Mutations in a minibinder designed against a phage tail assembly protein

Target sequence: MTTKKLPDYLKLNEQTGHIDITLARPLNVDGANVTVLRMREPTVADQEVAVDAAGSDASREIAMFANLCEVSPDQIRKMALRDYKRLQEAFVNFTI

Starting binder sequence: NKRRKKIMKKLKKKGDKLVDERFEEYLEEFKKTDNPEEVAKEILKEIMLALIDEAGLEGFFSAMQLVQYFSPKFRKLLKKAEKELKKKQ

Modelled complex:
């Protein structure tokens, strides 16, 4: 039996496999103020698309998170940096 | 590319240094836990997040590639530490 411990801003849904990320700063998504982003579990194909994409490493990472959270890359770019680090932490929790 | 290789080398050194510096703290975490596998995963996550912070936006993918480098190495280290604790009982 394992004890899973996530920060209070990350919630794993065991049935769907998503991680919900609570944002410290609401993000405007198509006119709505969003306080939670949902990241789906990355697949091998998601990683392949990100690695093979053109652009800088930063642009490819932003595009990957945008795809996994189903928002636009420009919306990711407008996030507070501390919230962006929450996305990175969520991704790490899918891989370890 | 030359920049990516430089980042990878820096991150490996950082990660190895963190593991060496924190070995005794990790041993204490094993003494406190009923679930050593989960402690090992949490410590690996801590190391990886520190590497991601060190890498910045230009090195995130490089940092994530190092999960494969540190994961088996770290698991061996923790298993060895666990055995040392049990031998003293």
């Amino acid at each position: 039996m394992t004890t899973k411990k996530l920060p209070d801003y990350l919630k794993l849904n065991e049935q769907t496999g998503h991680i919900d990320i609570t944002l410290a700063r609401p993000l405007n998504v198509d006119g709505a103020n969003v306080t939670v982003l949902r990241m789906r579990e990355p697949t091998v194909a998601d990683q392949e698309v990100a690695v093979d994409a053109a652009g800088s490493d930063a642009s490819r990472e932003i595009a990957m998170f945008a795809n996994l959270c189903e928002v636009s890359p420009d919306q990711i770019r407008k996030m507070a940096l501390r919230d962006y680090k929450r996305l990175q932490e969520a991704f790490v929790n899918f891989t370890i | 590319n030359k920049r990516r290789k430089k980042i990878m080398k820096k991150l490996k050194k950082k990660g190895d240094k963190l593991v060496d510096e924190r070995f005794e703290e990790y041993l204490e975490e094993f003494k406190k836990t009923d679930n050593p596998e989960e402690v090992a995963k949490e410590i690996l996550k801590e190391i990886m997040l520190a590497l991601i912070d060190e890498a910045g936006l230009e090195g995130f993918f490089s940092a994530m590639q190092l999960v494969q480098y540190f994961s088996p190495k770290f698991r061996k280290l923790l298993k060895k530490a666990e055995k040392e604790l049990k031998k003293k009982q």

The site is a mostly helical surface of the target, a phage tail assembly protein or possibly one domain of it. It mixes nonpolar side chains (A50, A58, M64, F65, Y84, F91, V92 and the terminal I96) with polar and charged ones (D57, E61, K85, Q88, E89 and N93). The 89-residue binder meets it mainly through its second and third helices and the loop between them. All complexes described here are computer models, and every binding outcome is a prediction drawn from them.

Mutations always refer to the binder. Each mutant is made from and compared with the incumbent, the best design up to that point, which is initially the starting design.

The mutant L44I/M64R is inferior by the score. In the incumbent, binder L44 rests against target I96, and binder M64 against target F91, V92 and T95. The mutant cannot be placed reliably, so its contacts are unknown. An arginine would be a poor match for that largely nonpolar patch, though the branched isoleucine may also contribute.

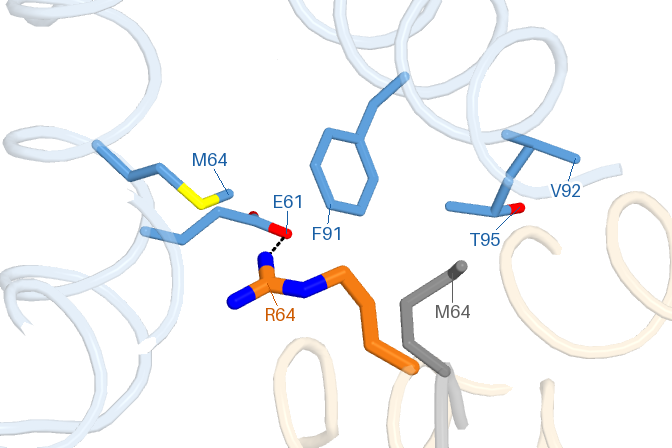
M64R near target F91, V92 and T95, with the old side chain in gray, the new one in orange and target residues in blue. In every panel, a dashed line is a polar contact in that particular model; the discussion ignores those that don't recur across predictions.

E42Y/L44Y/F60R is a far poorer predicted binder. Binder E42 only grazes target K5, but L44 meets target I96, and F60 sits among target E61, F65, Q88 and F91. No dependable pose emerges. Putting a charge in place of a ring between aromatic neighbors is a plausible cause, as is the added bulk at position 44.

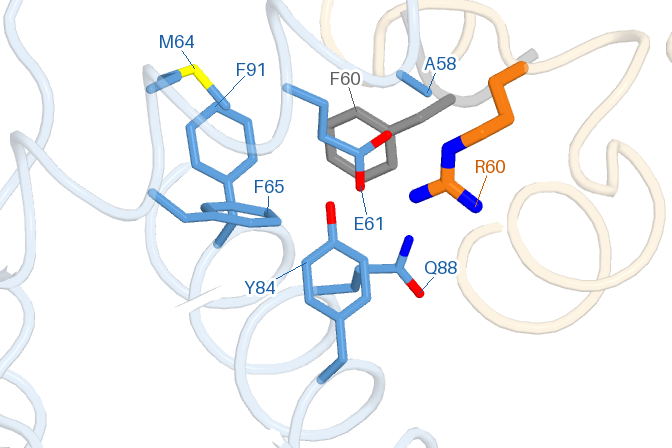
F60R, laid onto the earlier design's pose, with target E61, F65, Q88 and F91.

Combining K41E, L49T and E58Q is predicted to be very harmful. Binder K41 and E58 originally make only glancing contact with target I96 and D57, respectively, while L49 lies against target E89 and V92. The new pose is uncertain. Threonine may be too short and polar to replace the leucine, and it is less suited to a helix.

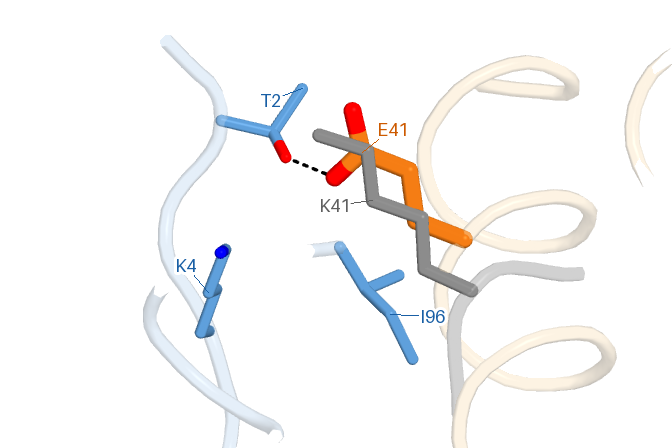
K41E with target T2, K4 and I96.

L49Q/D53N/F60E is also far inferior by the score, and its placement is unresolved. It makes polar both the leucine beside target V92 and the phenylalanine beside target F65 and F91, and neutralizes an aspartate at the edge of target K85. Besides giving up nonpolar surface, a glutamate at binder position 60 could be repelled by target E61.

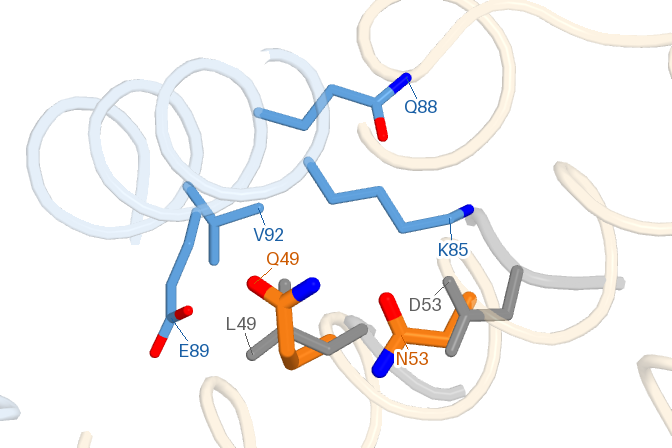
L49Q and D53N with target K85, Q88, E89 and V92.

The pair E42D/V67I is predicted to be harmless but brings no clear gain, so the starting design remains the incumbent. Binder I67 touches target I96 just as the valine does, and the acid at position 42 stays peripheral, brushing target K4 instead of K5. Both mutations preserve the local chemistry, which probably explains the tolerance.

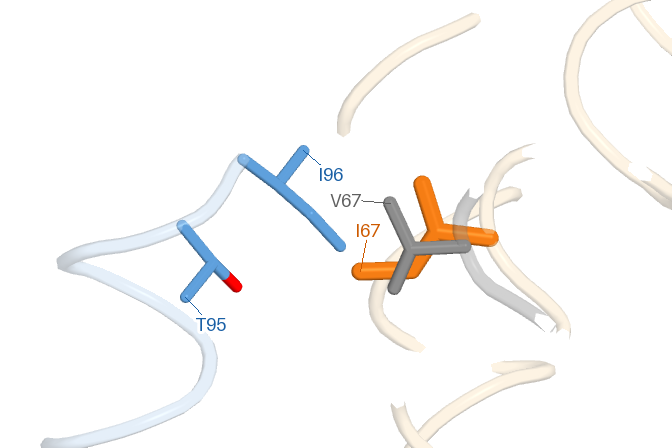
V67I beside target T95 and I96.

R4T/E58G is a far better predicted binder and becomes the incumbent. Binder R4 forms a salt bridge with target D57 but also lies near the like-charged target R60, whereas T4 has no persistent contact. In the binder's loop, E58 only skims target D57, while G58 makes a backbone hydrogen bond to target E61. Binder K45 loses its contact with target I96. Glycine plausibly lets the loop settle closer and removes a negative charge from an acidic area, although the contributions of the two mutations are not separated.

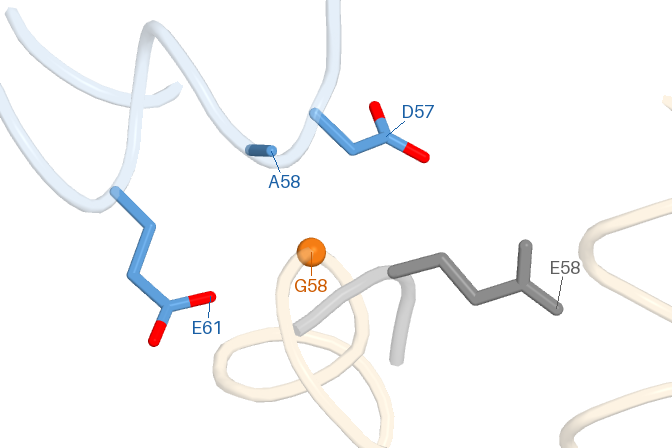
E58G with target D57, A58 and E61.

E24P/E29R/G58E falls far below the new incumbent by the score. Binder positions 24 and 29 stay clear of the target. The restored glutamate loses the hydrogen bond to target E61, and nearby, binder L57 leaves target A58 and binder F60 leaves target M64. This fits a preference for glycine in the loop, but a proline in the first helix could also disturb the fold.

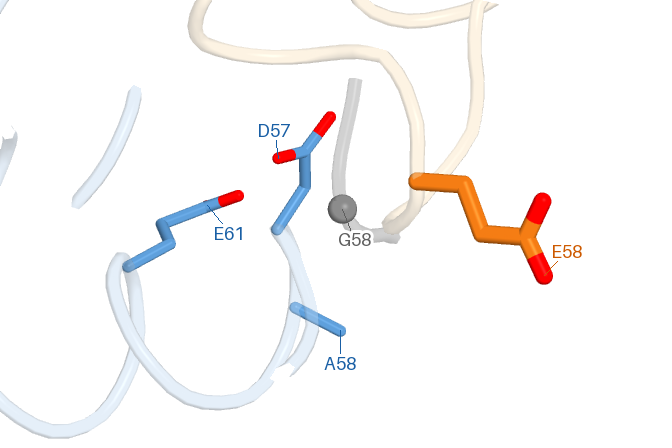
G58E with target D57, A58 and E61.

With E29D/T33N/I52N the score is essentially unchanged, and the mutations are not kept. Binder positions 29 and 33 lie away from the interface. N52 hydrogen-bonds to target Q88, which I52 simply leans against, and the model gains a salt bridge from binder D53 to target K85 and a backbone hydrogen bond from binder F60 to target E61. Position 52 seems to accept a small polar group, but the added polar contacts yield no net benefit.

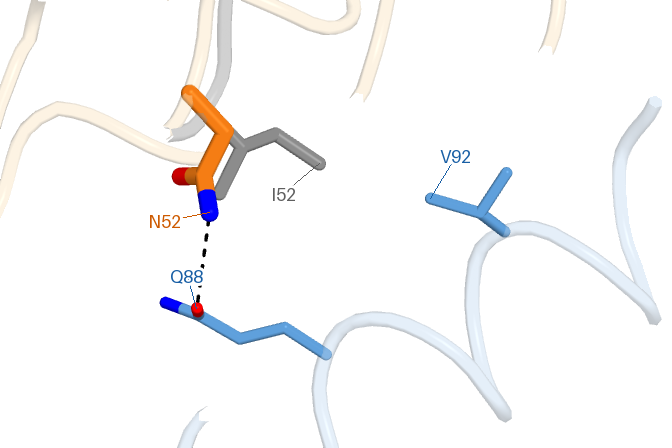
I52N beside target Q88 and V92.

E29L/I52R/F60V is predicted to be strongly harmful. Binder position 29 again makes no contact, and R52 keeps the contact with target Q88 while adding hydrogen bonds to it and to the backbone of target K85. Binder V60 still meets target E61, Q88 and F91 but no longer reaches target M64 or F65. The likeliest reading is that valine underfills the space occupied by the ring, and that new hydrogen bonds do not compensate.

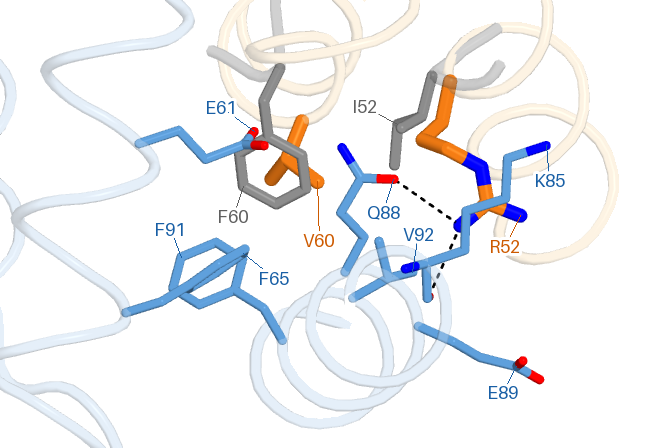
F60V and I52R with target E61, F65, K85, Q88 and F91.

M48P/F60Y gives a much poorer predicted binder, with no trustworthy pose. Binder M48 normally contacts target I96 from within the second helix, which proline is likely to disrupt. Tyrosine keeps the ring at position 60 but adds a hydroxyl that may be hard to accommodate near target F65 and F91. Either mutation could be responsible.

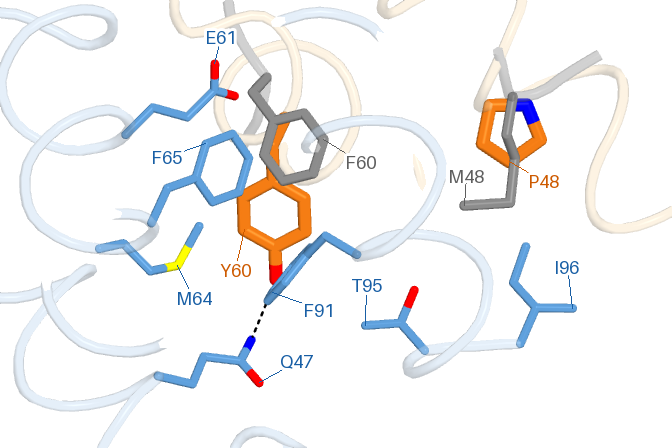
F60Y and M48P with target M64, F65, F91 and I96.

The mutant K14F/G58D/R75Q is inferior by the score. Binder positions 14 and 75 have no lasting target contact before or after. Like glutamate, D58 lacks glycine's hydrogen bond to target E61 and only grazes target D57, and binder I52 also parts from target Q88. The result again suggests that an acidic side chain is ill-suited to this acidic part of the target.

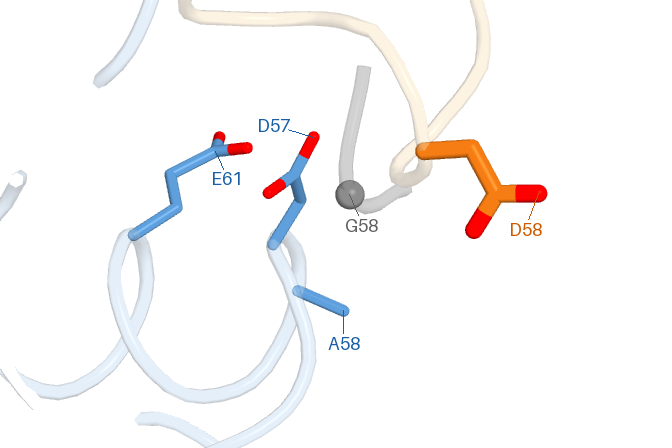
G58D with target D57, A58 and E61.

E42R/E46R/F61V is predicted to do considerable harm. Binder E42 is marginal to the interface and E46 is outside it, whereas F61 covers target A50, E61 and M64. The model leaves the mutant's position in doubt. Valine would cover less of that patch, but two charge reversals in an already lysine-rich binder might also be destabilizing.

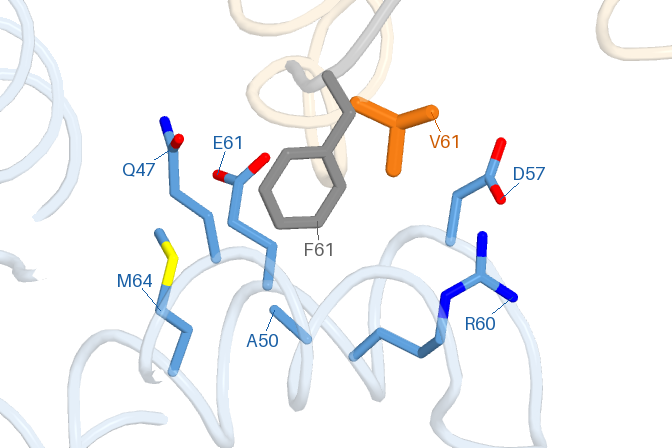
F61V with target A50, E61 and M64.

For L57K/G58E the score is far inferior. Binder L57 lies against target A58 and Y84, while K57 keeps only A58, to which it adds a hydrogen bond between backbones. The glutamate once more forfeits the hydrogen bond to target E61, and binder I52 loses target Q88. The loop appears to be better served by a nonpolar residue followed by glycine.

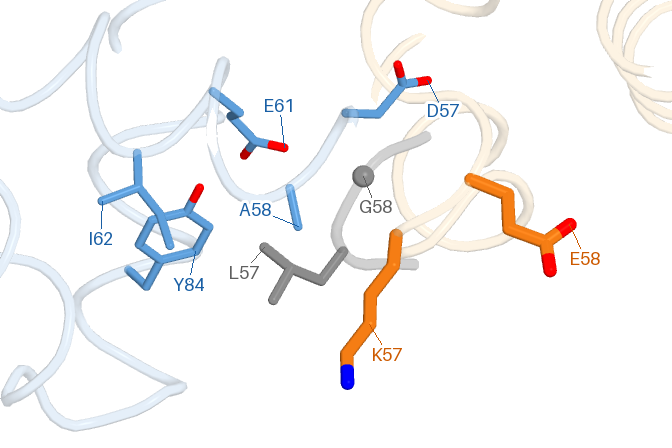
L57K and G58E with target D57, A58, E61 and Y84.

E46D/L57K/F60V is a far poorer predicted binder as well. Binder D46 remains off the interface, and K57 this time retains both target A58 and Y84. Binder V60 again falls short of target M64 and F65. New hydrogen bonds from the backbones of binder G56 and G59, to target Q88 and E61 respectively, do not rescue it. The missing ring is a recurring suspect, though a charge at position 57 may add to the cost.

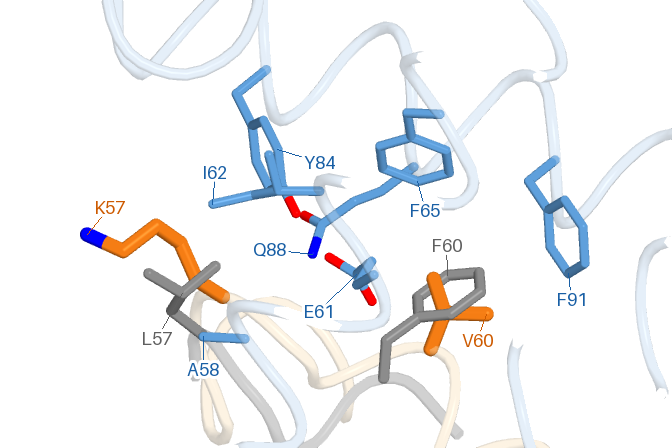
F60V and L57K with target A58, F65, Y84 and F91.

The combination M48I/L49M/L57I is superior by the score, and all three mutations pass into the new incumbent. Binder I48 keeps the contact with target I96, and I57 those with target A58 and Y84. Binder M49 reaches target K85 in addition to the leucine's partners, E89 and V92. Binder D53 now lies against target K85 and forms a salt bridge with it, and binder K45 replaces K41 against target I96. These exchanges may refine the fit while preserving its nonpolar character, but none can be credited alone.

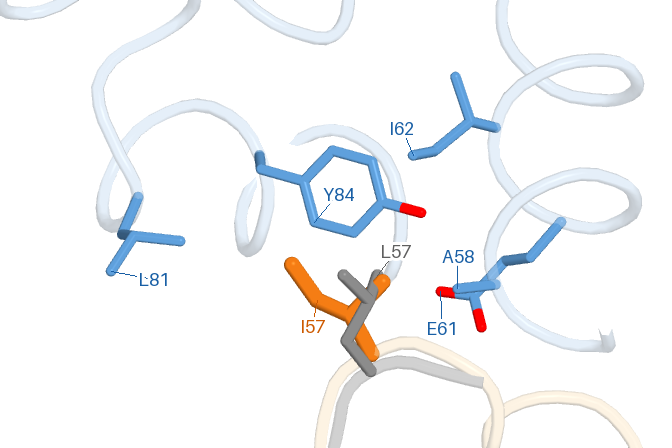
L57I with target A58, I62, L81 and Y84.

I48F/M49H is predicted to be markedly harmful. Binder F48 still touches target I96, but H49 retains only target E89, losing K85 and V92. Along the same helix, binder K45 no longer rests against target V92 and N93, nor binder I52 against target Q88. The two rigid rings may keep this helix from seating properly, and histidine is a poor partner for a valine.

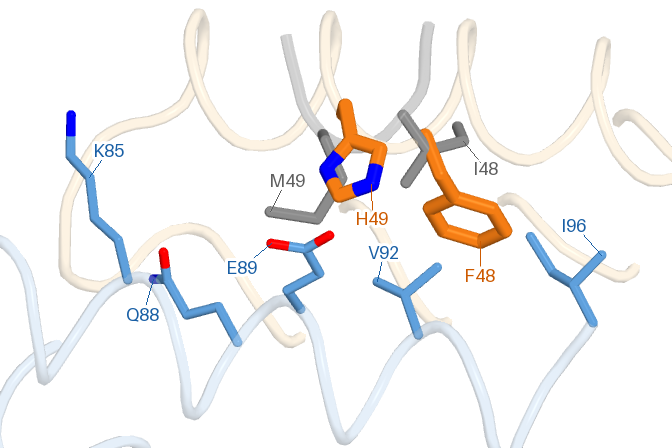
M49H and I48F with target K85, E89, V92 and I96.

M49L/I57W makes a poorer predicted binder. Binder L49 gives up target K85 but holds E89 and V92. Binder W57 stays against target A58 while trading Y84 for I62, and the neighboring binder G58 loses its hydrogen bond to target E61. Binder I52 also separates from target Q88. Tryptophan is probably too large to leave the loop in place.

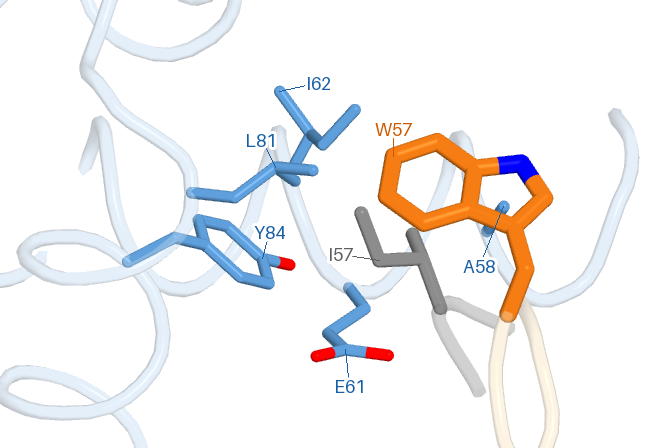
I57W with target A58, E61, I62 and Y84.

K14I/M49L/F74L is predicted to be helpful and takes over as the incumbent. Binder positions 14 and 74 make no sustained target contact with either side chain. Binder L49 meets target E89 and V92 without reaching K85, and binder D53 sits less closely against target K85 while keeping the salt bridge. These contacts do not explain the gain, which might arise within the binder's own fold. Because M49L is tolerated here, tryptophan is the likelier liability in the preceding mutant.

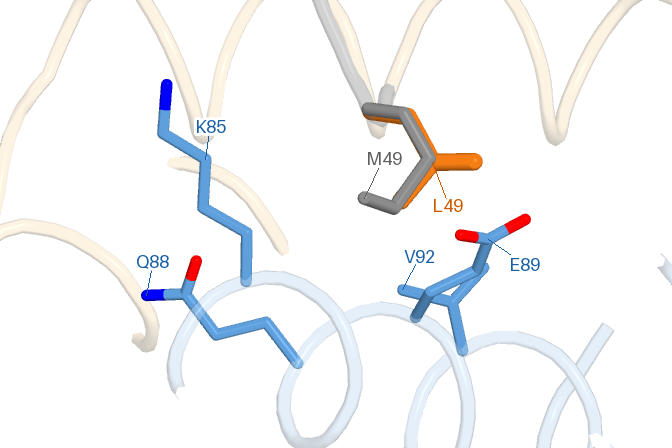
M49L with target K85, Q88, E89 and V92.

This design is the best overall. It carries R4T, K14I, M48I, L57I, E58G and F74L, is far superior to the starting design by the score, and has a confidently modeled interface.

Final binder sequence: NKRTKKIMKKLKKIGDKLVDERFEEYLEEFKKTDNPEEVAKEILKEIILALIDEAGIGGFFSAMQLVQYFSPKLRKLLKKAEKELKKKQ

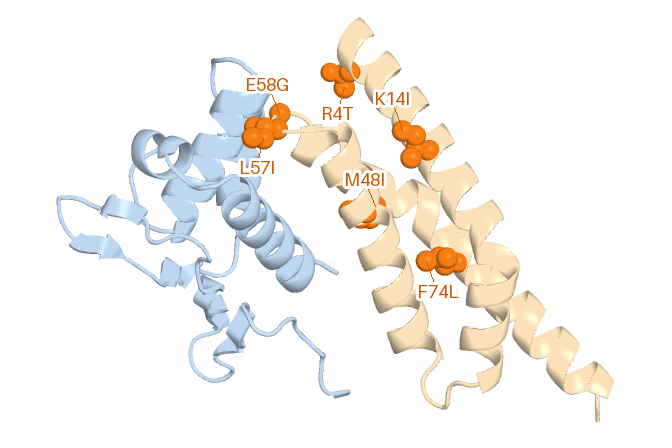
The whole final complex, with the target in pale blue, the binder in pale orange and side chains that differ from the start as orange spheres.

Against this target, the predictions favor a nonpolar core centered on binder F60, among target M64, F65 and F91, with binder F61 over target A50, V51 and M64. Binder M64 covers target F91 and V92, and aliphatic side chains at binder positions 44, 48 and 67 surround target I96. Position 49 suits leucine or methionine against target V92, and position 57 suits isoleucine or leucine against target A58 and Y84. Glycine is preferred at position 58, where the backbone can hydrogen-bond to target E61. At the rim, binder K45 hydrogen-bonds to target N93, binder D53 pairs with target K85, and position 52 accepts isoleucine or asparagine beside target Q88.

The predictions disfavor acidic residues at binder position 58, replacement of either interface phenylalanine, polar or charged residues at 49, 57 and 64, large rings at 44, 48 and 57, and proline within the helices. Each of these inferences comes from mutants with several changes, so those that recur, at positions 49, 57, 58 and 60, are the best supported. In these models, extra hydrogen bonds do not make up for lost nonpolar contact.